The target is a probable inactive acireductone dioxygenase from Rhabditida.

Target sequence: MVQIWVTEPYPCGDPRLPHHIFPPKMITPDELTKRTGTLYWKLDTLDQIALSKRITMMKLERKFTREDIYTLDAATTANFSDKIDELFEEATNVDDQARMIIEGSAYFDVEDKKGDWVRILCEYGDLILIPANVNHRFTTTPKNFVKIRRFFKTDEAC

Starting minibinder sequence: QNAAMDRMAKAILKEIMKVMAELEAVDKQAGSGGDEEERKRQRRRLKRILRRLMRYLRRVLARLSQ

All structures and changes in binding reported here were predicted by computation, not measured.

In round 1, R52N was expected to weaken the complex greatly. R52, on the binder's second helix, had formed salt bridges with target D85 and E89 and a hydrogen bond to the D85 backbone. The shorter, neutral asparagine held no lasting contact, suggesting that this acidic patch calls for reach and positive charge. Binder R48 took over the salt bridge to E89 from binder R55, but the starting design remained the current lead.

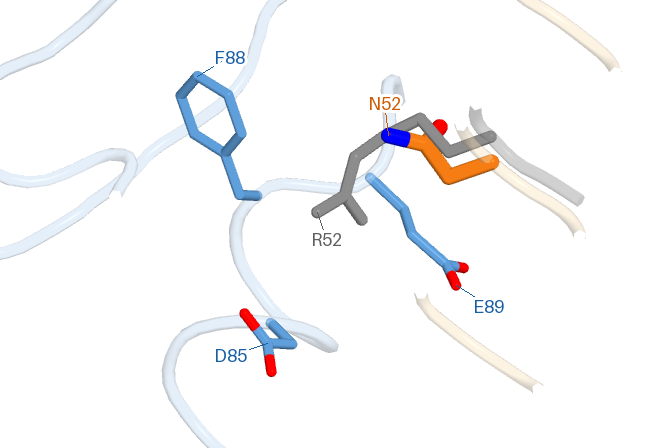
R52N beside target D85, F88 and E89, with the old side chain in gray, the new one in orange and target residues in blue. In every panel, a dashed line is a polar contact in that particular model; the text counts only contacts that most of the models share.

In round 2, R45Y was predicted to leave binding about the same. On the second helix, tyrosine still lay against target D82 and D85 but gave up arginine's contact with S81 and salt bridge to D85. Binder R48 gained a salt bridge to D85 and a hydrogen bond to the D82 backbone, which may have compensated. R45 was retained.

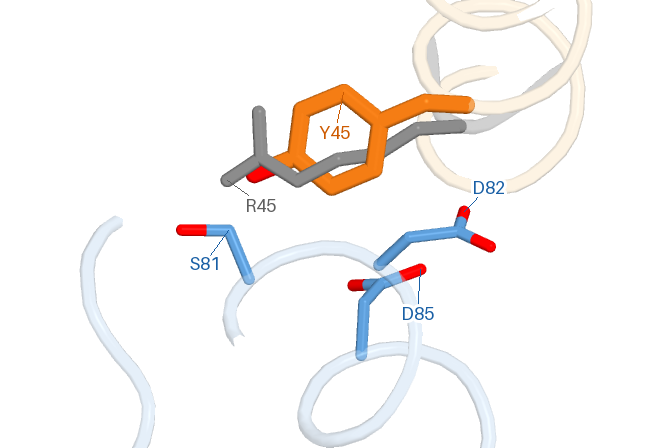
R45Y with target S81, D82 and D85.

In the R52G+Y56M variant of round 3, the modelled interaction was severely weakened. The pair removed the arginine that gripped target D85 and E89 and the second-helix ring that rested on target Y10 and P11. No reliable bound arrangement emerged, so new contacts could not be assessed. Given round 1, losing R52 might have been enough by itself. Neither substitution was kept.

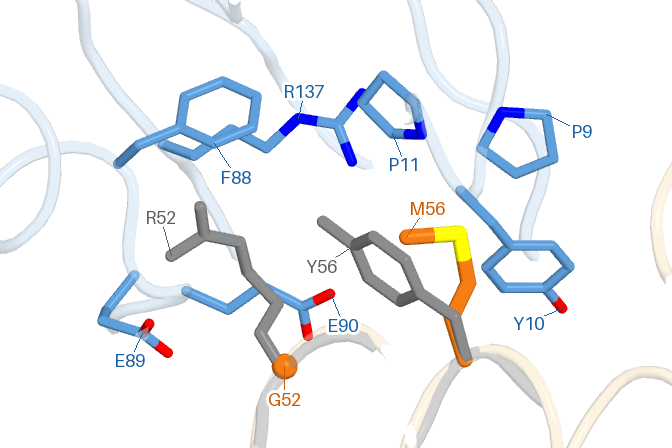
R52G+Y56M laid onto the earlier design's pose, near target Y10, P11, F88, E89 and E90.

The round 4 binder, bearing R55V+R59I, was predicted to engage the target less tightly than the current lead. Both second-helix arginines had formed salt bridges, R55 with target E89 and R59 with target E90. Valine made no persistent contact, and isoleucine preserved only the packing against target Y10. Lost charge pairing was the likely cost, though its division between the positions was unclear. Both arginines stayed.

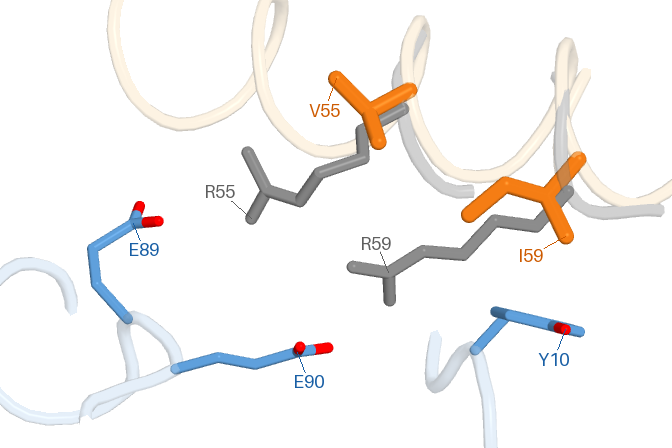
R55V+R59I with target Y10, E89 and E90.

When M8Y was introduced in round 5, predicted binding improved. Like methionine, the tyrosine on the first helix lay against target P9 and Y10, and binder M5 and I12 now also reached Y10. A flat, rigid ring plausibly fitted these cyclic side chains better than a flexible chain did. This variant became the current lead.

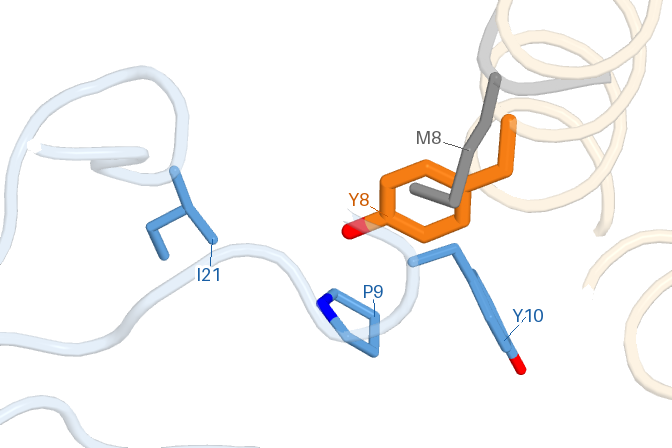
M8Y with target P9, Y10 and I21.

In round 6, A11R+E15F was expected to strengthen the complex. On the first helix, A11 had only grazed target C12, whereas arginine formed a salt bridge with target E8. Phenylalanine extended position 15's contact from target C12 to G13, perhaps because a ring covers this small-residue loop better than a carboxylate does. Binder L53 also met C12, while binder M5 left target Y10. The individual contributions were not separated, and both substitutions entered the current lead.

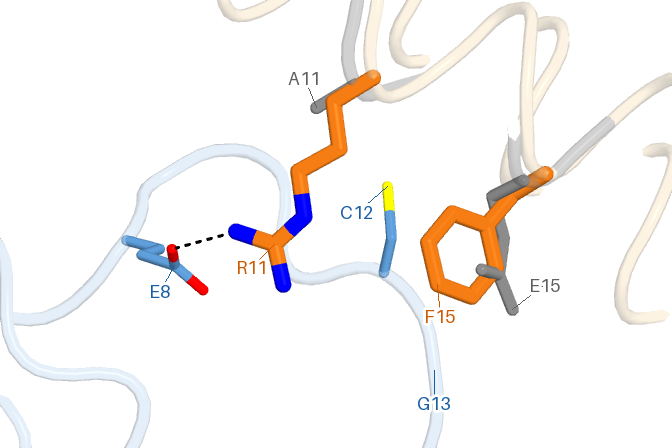
A11R+E15F with target E8, C12 and G13.

In round 7, Y56W+S65A was predicted to make little difference to binding. Tryptophan kept tyrosine's contacts with target Y10 and P11, reached C12 and formed a hydrogen bond with E90, but binder L53 lost its contact with C12. Position 65, at the end of the second helix, stayed off the target as either residue. The pair was not adopted.

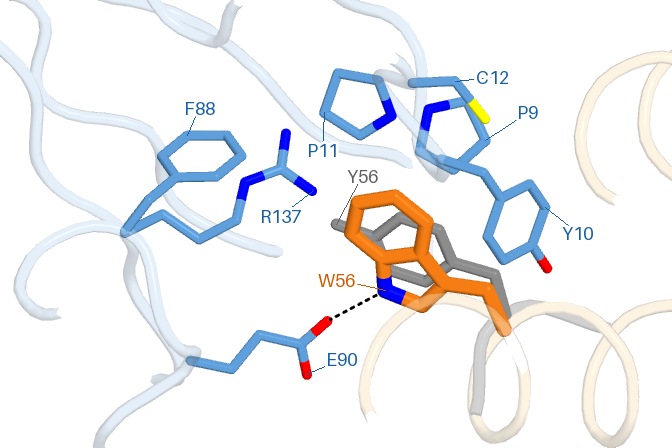
Y56W with target Y10, P11, C12, E90 and nearby residues.

In the Y56W+R63K variant of round 8, the computed interaction was roughly preserved. Tryptophan again took over from binder L53 at target C12, this time without the hydrogen bond to target E90. Lysine at 63, late in the second helix, merely brushed target Y10, as arginine had. The current lead was unchanged.

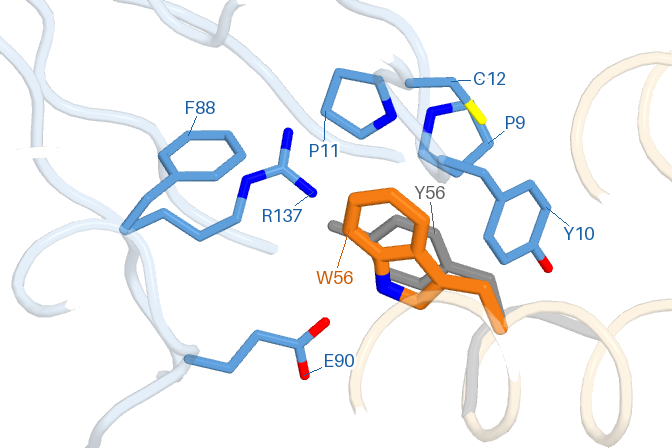
Y56W, from the Y56W+R63K variant, with target Y10, P11, C12 and E90.

The round 9 binder, bearing Y56W alone, was predicted to engage the target about as tightly as the current lead. The larger ring covered target Y10, P11 and C12 and hydrogen-bonded to E90, while binder L53 again lost C12. It seemed to redistribute packing without a net gain, and Y56 stayed.

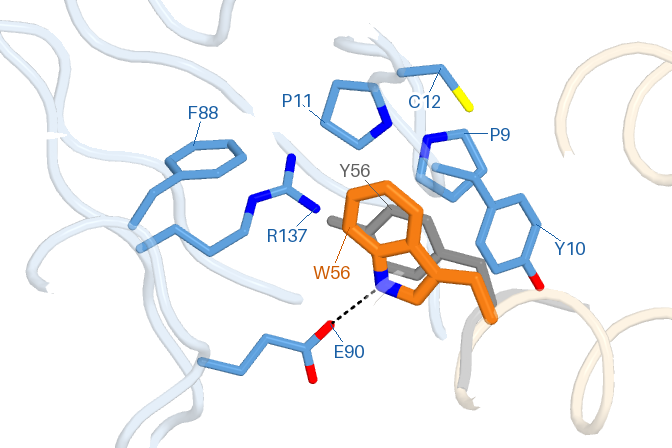
Y56W alone, with target Y10, P11, C12 and E90.

When K14A was introduced in round 10, predicted binding was essentially unchanged. Neither residue at this first-helix position held on to the target, so the lysine's charge appeared dispensable for binding. Binder M5 regained contact with target Y10 to no evident benefit, and K14 was retained.

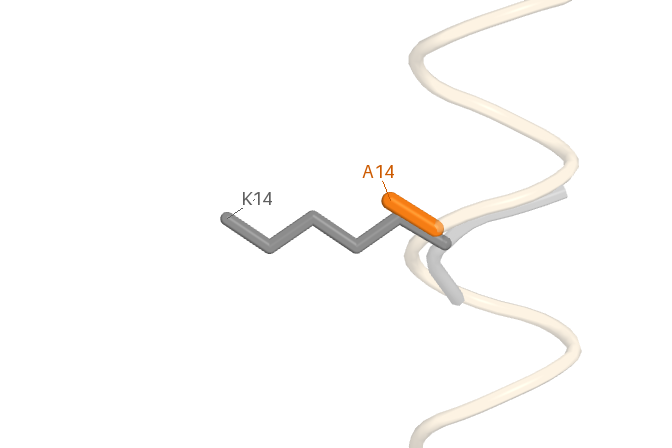
K14A, with no target residue close enough to be drawn.

In round 11, R11V+R48Y was expected to weaken the complex. Valine touched target C12 but could not replace arginine's salt bridge to target E8. On the second helix, tyrosine kept R48's packing against target D85 and E86 and added E89. Removing positive charge beside acidic residues probably outweighed the extra packing, although either substitution could have been responsible. Both were dropped.

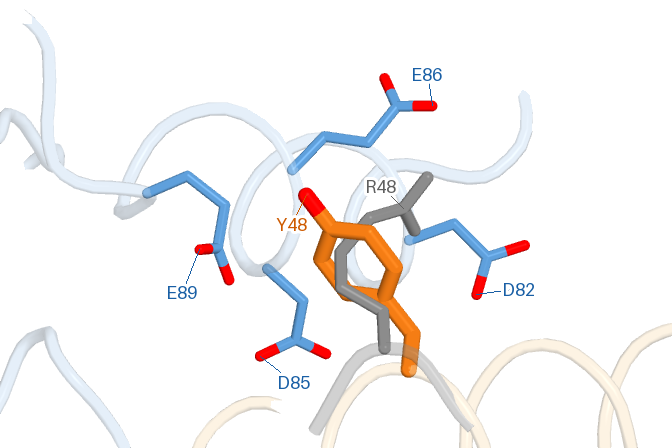
R48Y with target D82, D85, E86 and E89.

In round 12, Y8K+R52S was predicted to weaken binding sharply. Y8 had rested on target P9 and Y10, while R52 had bonded to the target's D85 backbone, lain against F88 and paired with E89. The variant could not be placed reliably on the target. Serine, like asparagine and glycine, lacked arginine's length and charge, which could explain the result without any contribution from Y8K. The current lead stood.

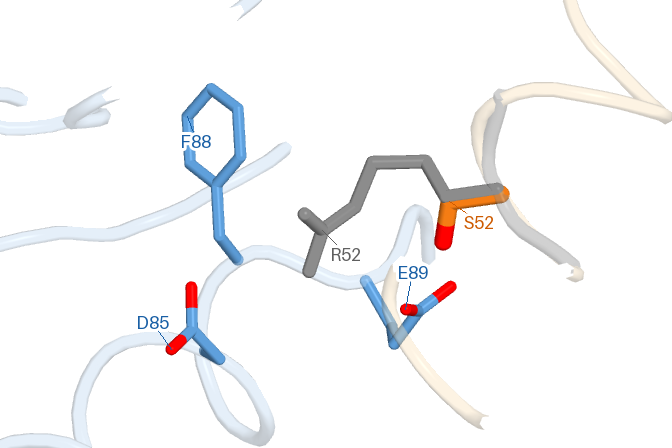
R52S laid onto the earlier design's pose, with target D85, F88 and E89.

In the R11K+Y56F variant of round 13, the modelled interaction was largely preserved. Lysine maintained the salt bridge to target E8 and also touched C12. Phenylalanine sat on target Y10 and P11 as tyrosine had, suggesting that the hydroxyl mattered little. Binder M5 also touched target Y10. Neither substitution was carried forward.

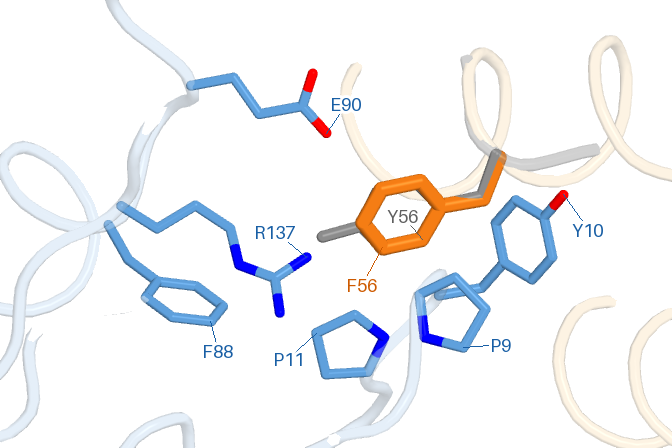
Y56F with target Y10, P11, F88, E90 and nearby residues.

The round 14 binder, bearing L13Q, was predicted to engage the target about as tightly as the current lead. This first-helix position made no lasting target contact before or after, which probably explained its tolerance of a polar residue. Binder M5 again met target Y10, and L13 stayed.

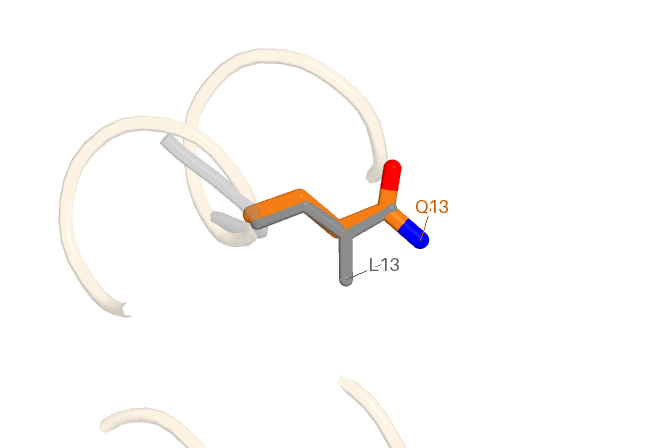
L13Q, with no target residue within drawing range.

When I12V+F15R was introduced in round 15, predicted binding weakened. The smaller valine touched target C12 in place of Y10. Arginine kept phenylalanine's contact with target C12 but lost G13, and binder L53 also came away from C12. Poorer nonpolar coverage of this loop was a plausible cause, though neither substitution was tested alone. Both were discarded.

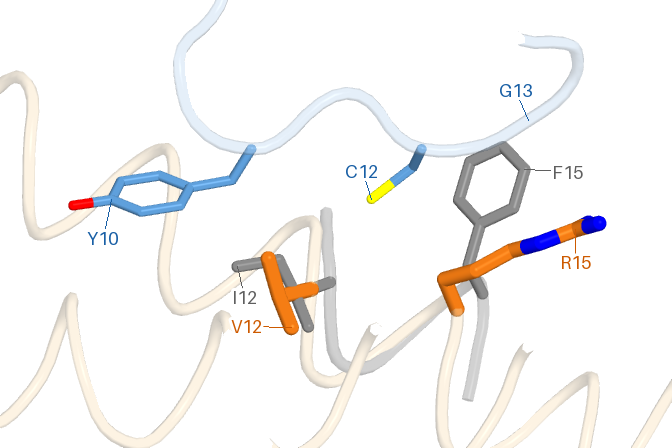
I12V+F15R with target Y10, C12 and G13.

In round 16, N2R was expected to leave the complex much as it was. At the start of the first helix, neither side chain engaged the target, so the added charge had no apparent partner. Binder M5 touched target Y10, as in several other neutral variants. The substitution was not kept.

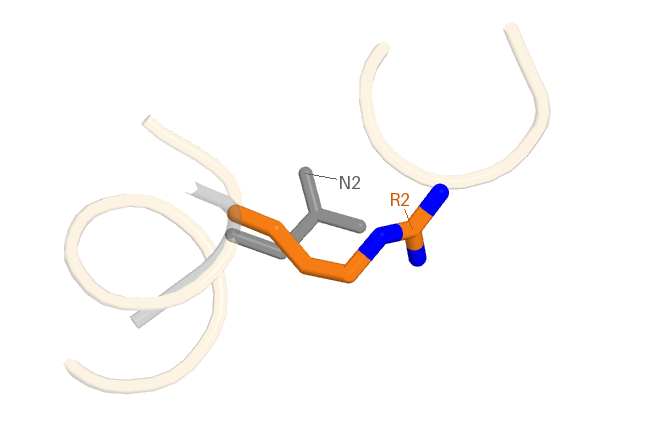
N2R, with no target residue near enough to be shown.

The best design was the round 6 lead, carrying M8Y+A11R+E15F. It was predicted to bind far better than the starting design, with a confidently modelled interface.

Final sequence: QNAAMDRYAKRILKFIMKVMAELEAVDKQAGSGGDEEERKRQRRRLKRILRRLMRYLRRVLARLSQ

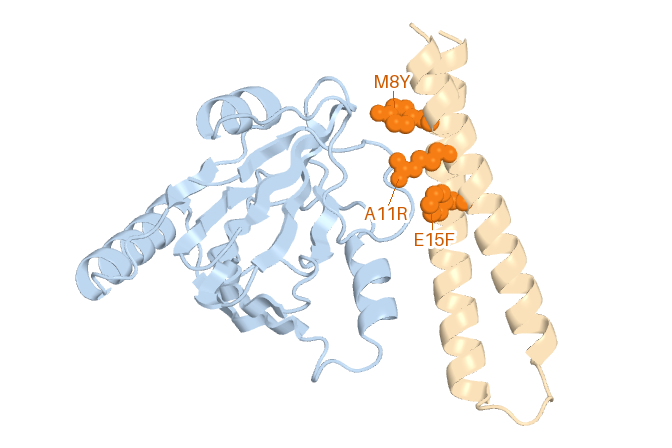
The final complex, with the target in pale blue, the binder in pale orange and side chains that differ from the start as orange spheres.

Overall, the predictions favored a binder that met the target's acidic stretch from D82 to E90 with long, positive side chains. Binder R52 stood out, since every variant replacing it fared far worse. R55 and R59, paired with target E89 and E90, mattered at least jointly, whereas position 45 tolerated tyrosine. Binder R41 at target N79 and I49 at target D85 also lined this region but were never varied.

On the target's loop from E8 to G13, the predictions favored tyrosine at binder position 8, arginine or lysine at 11, and the combination of I12 and F15, with binder L53 and V60 adding nonpolar contact. Position 56 accepted tyrosine, phenylalanine or tryptophan. They argued against shortening and neutralizing the salt-bridging side chains or thinning the packing over the loop, and showed no gain from the changes tried at peripheral binder positions 2, 13, 14, 63 and 65.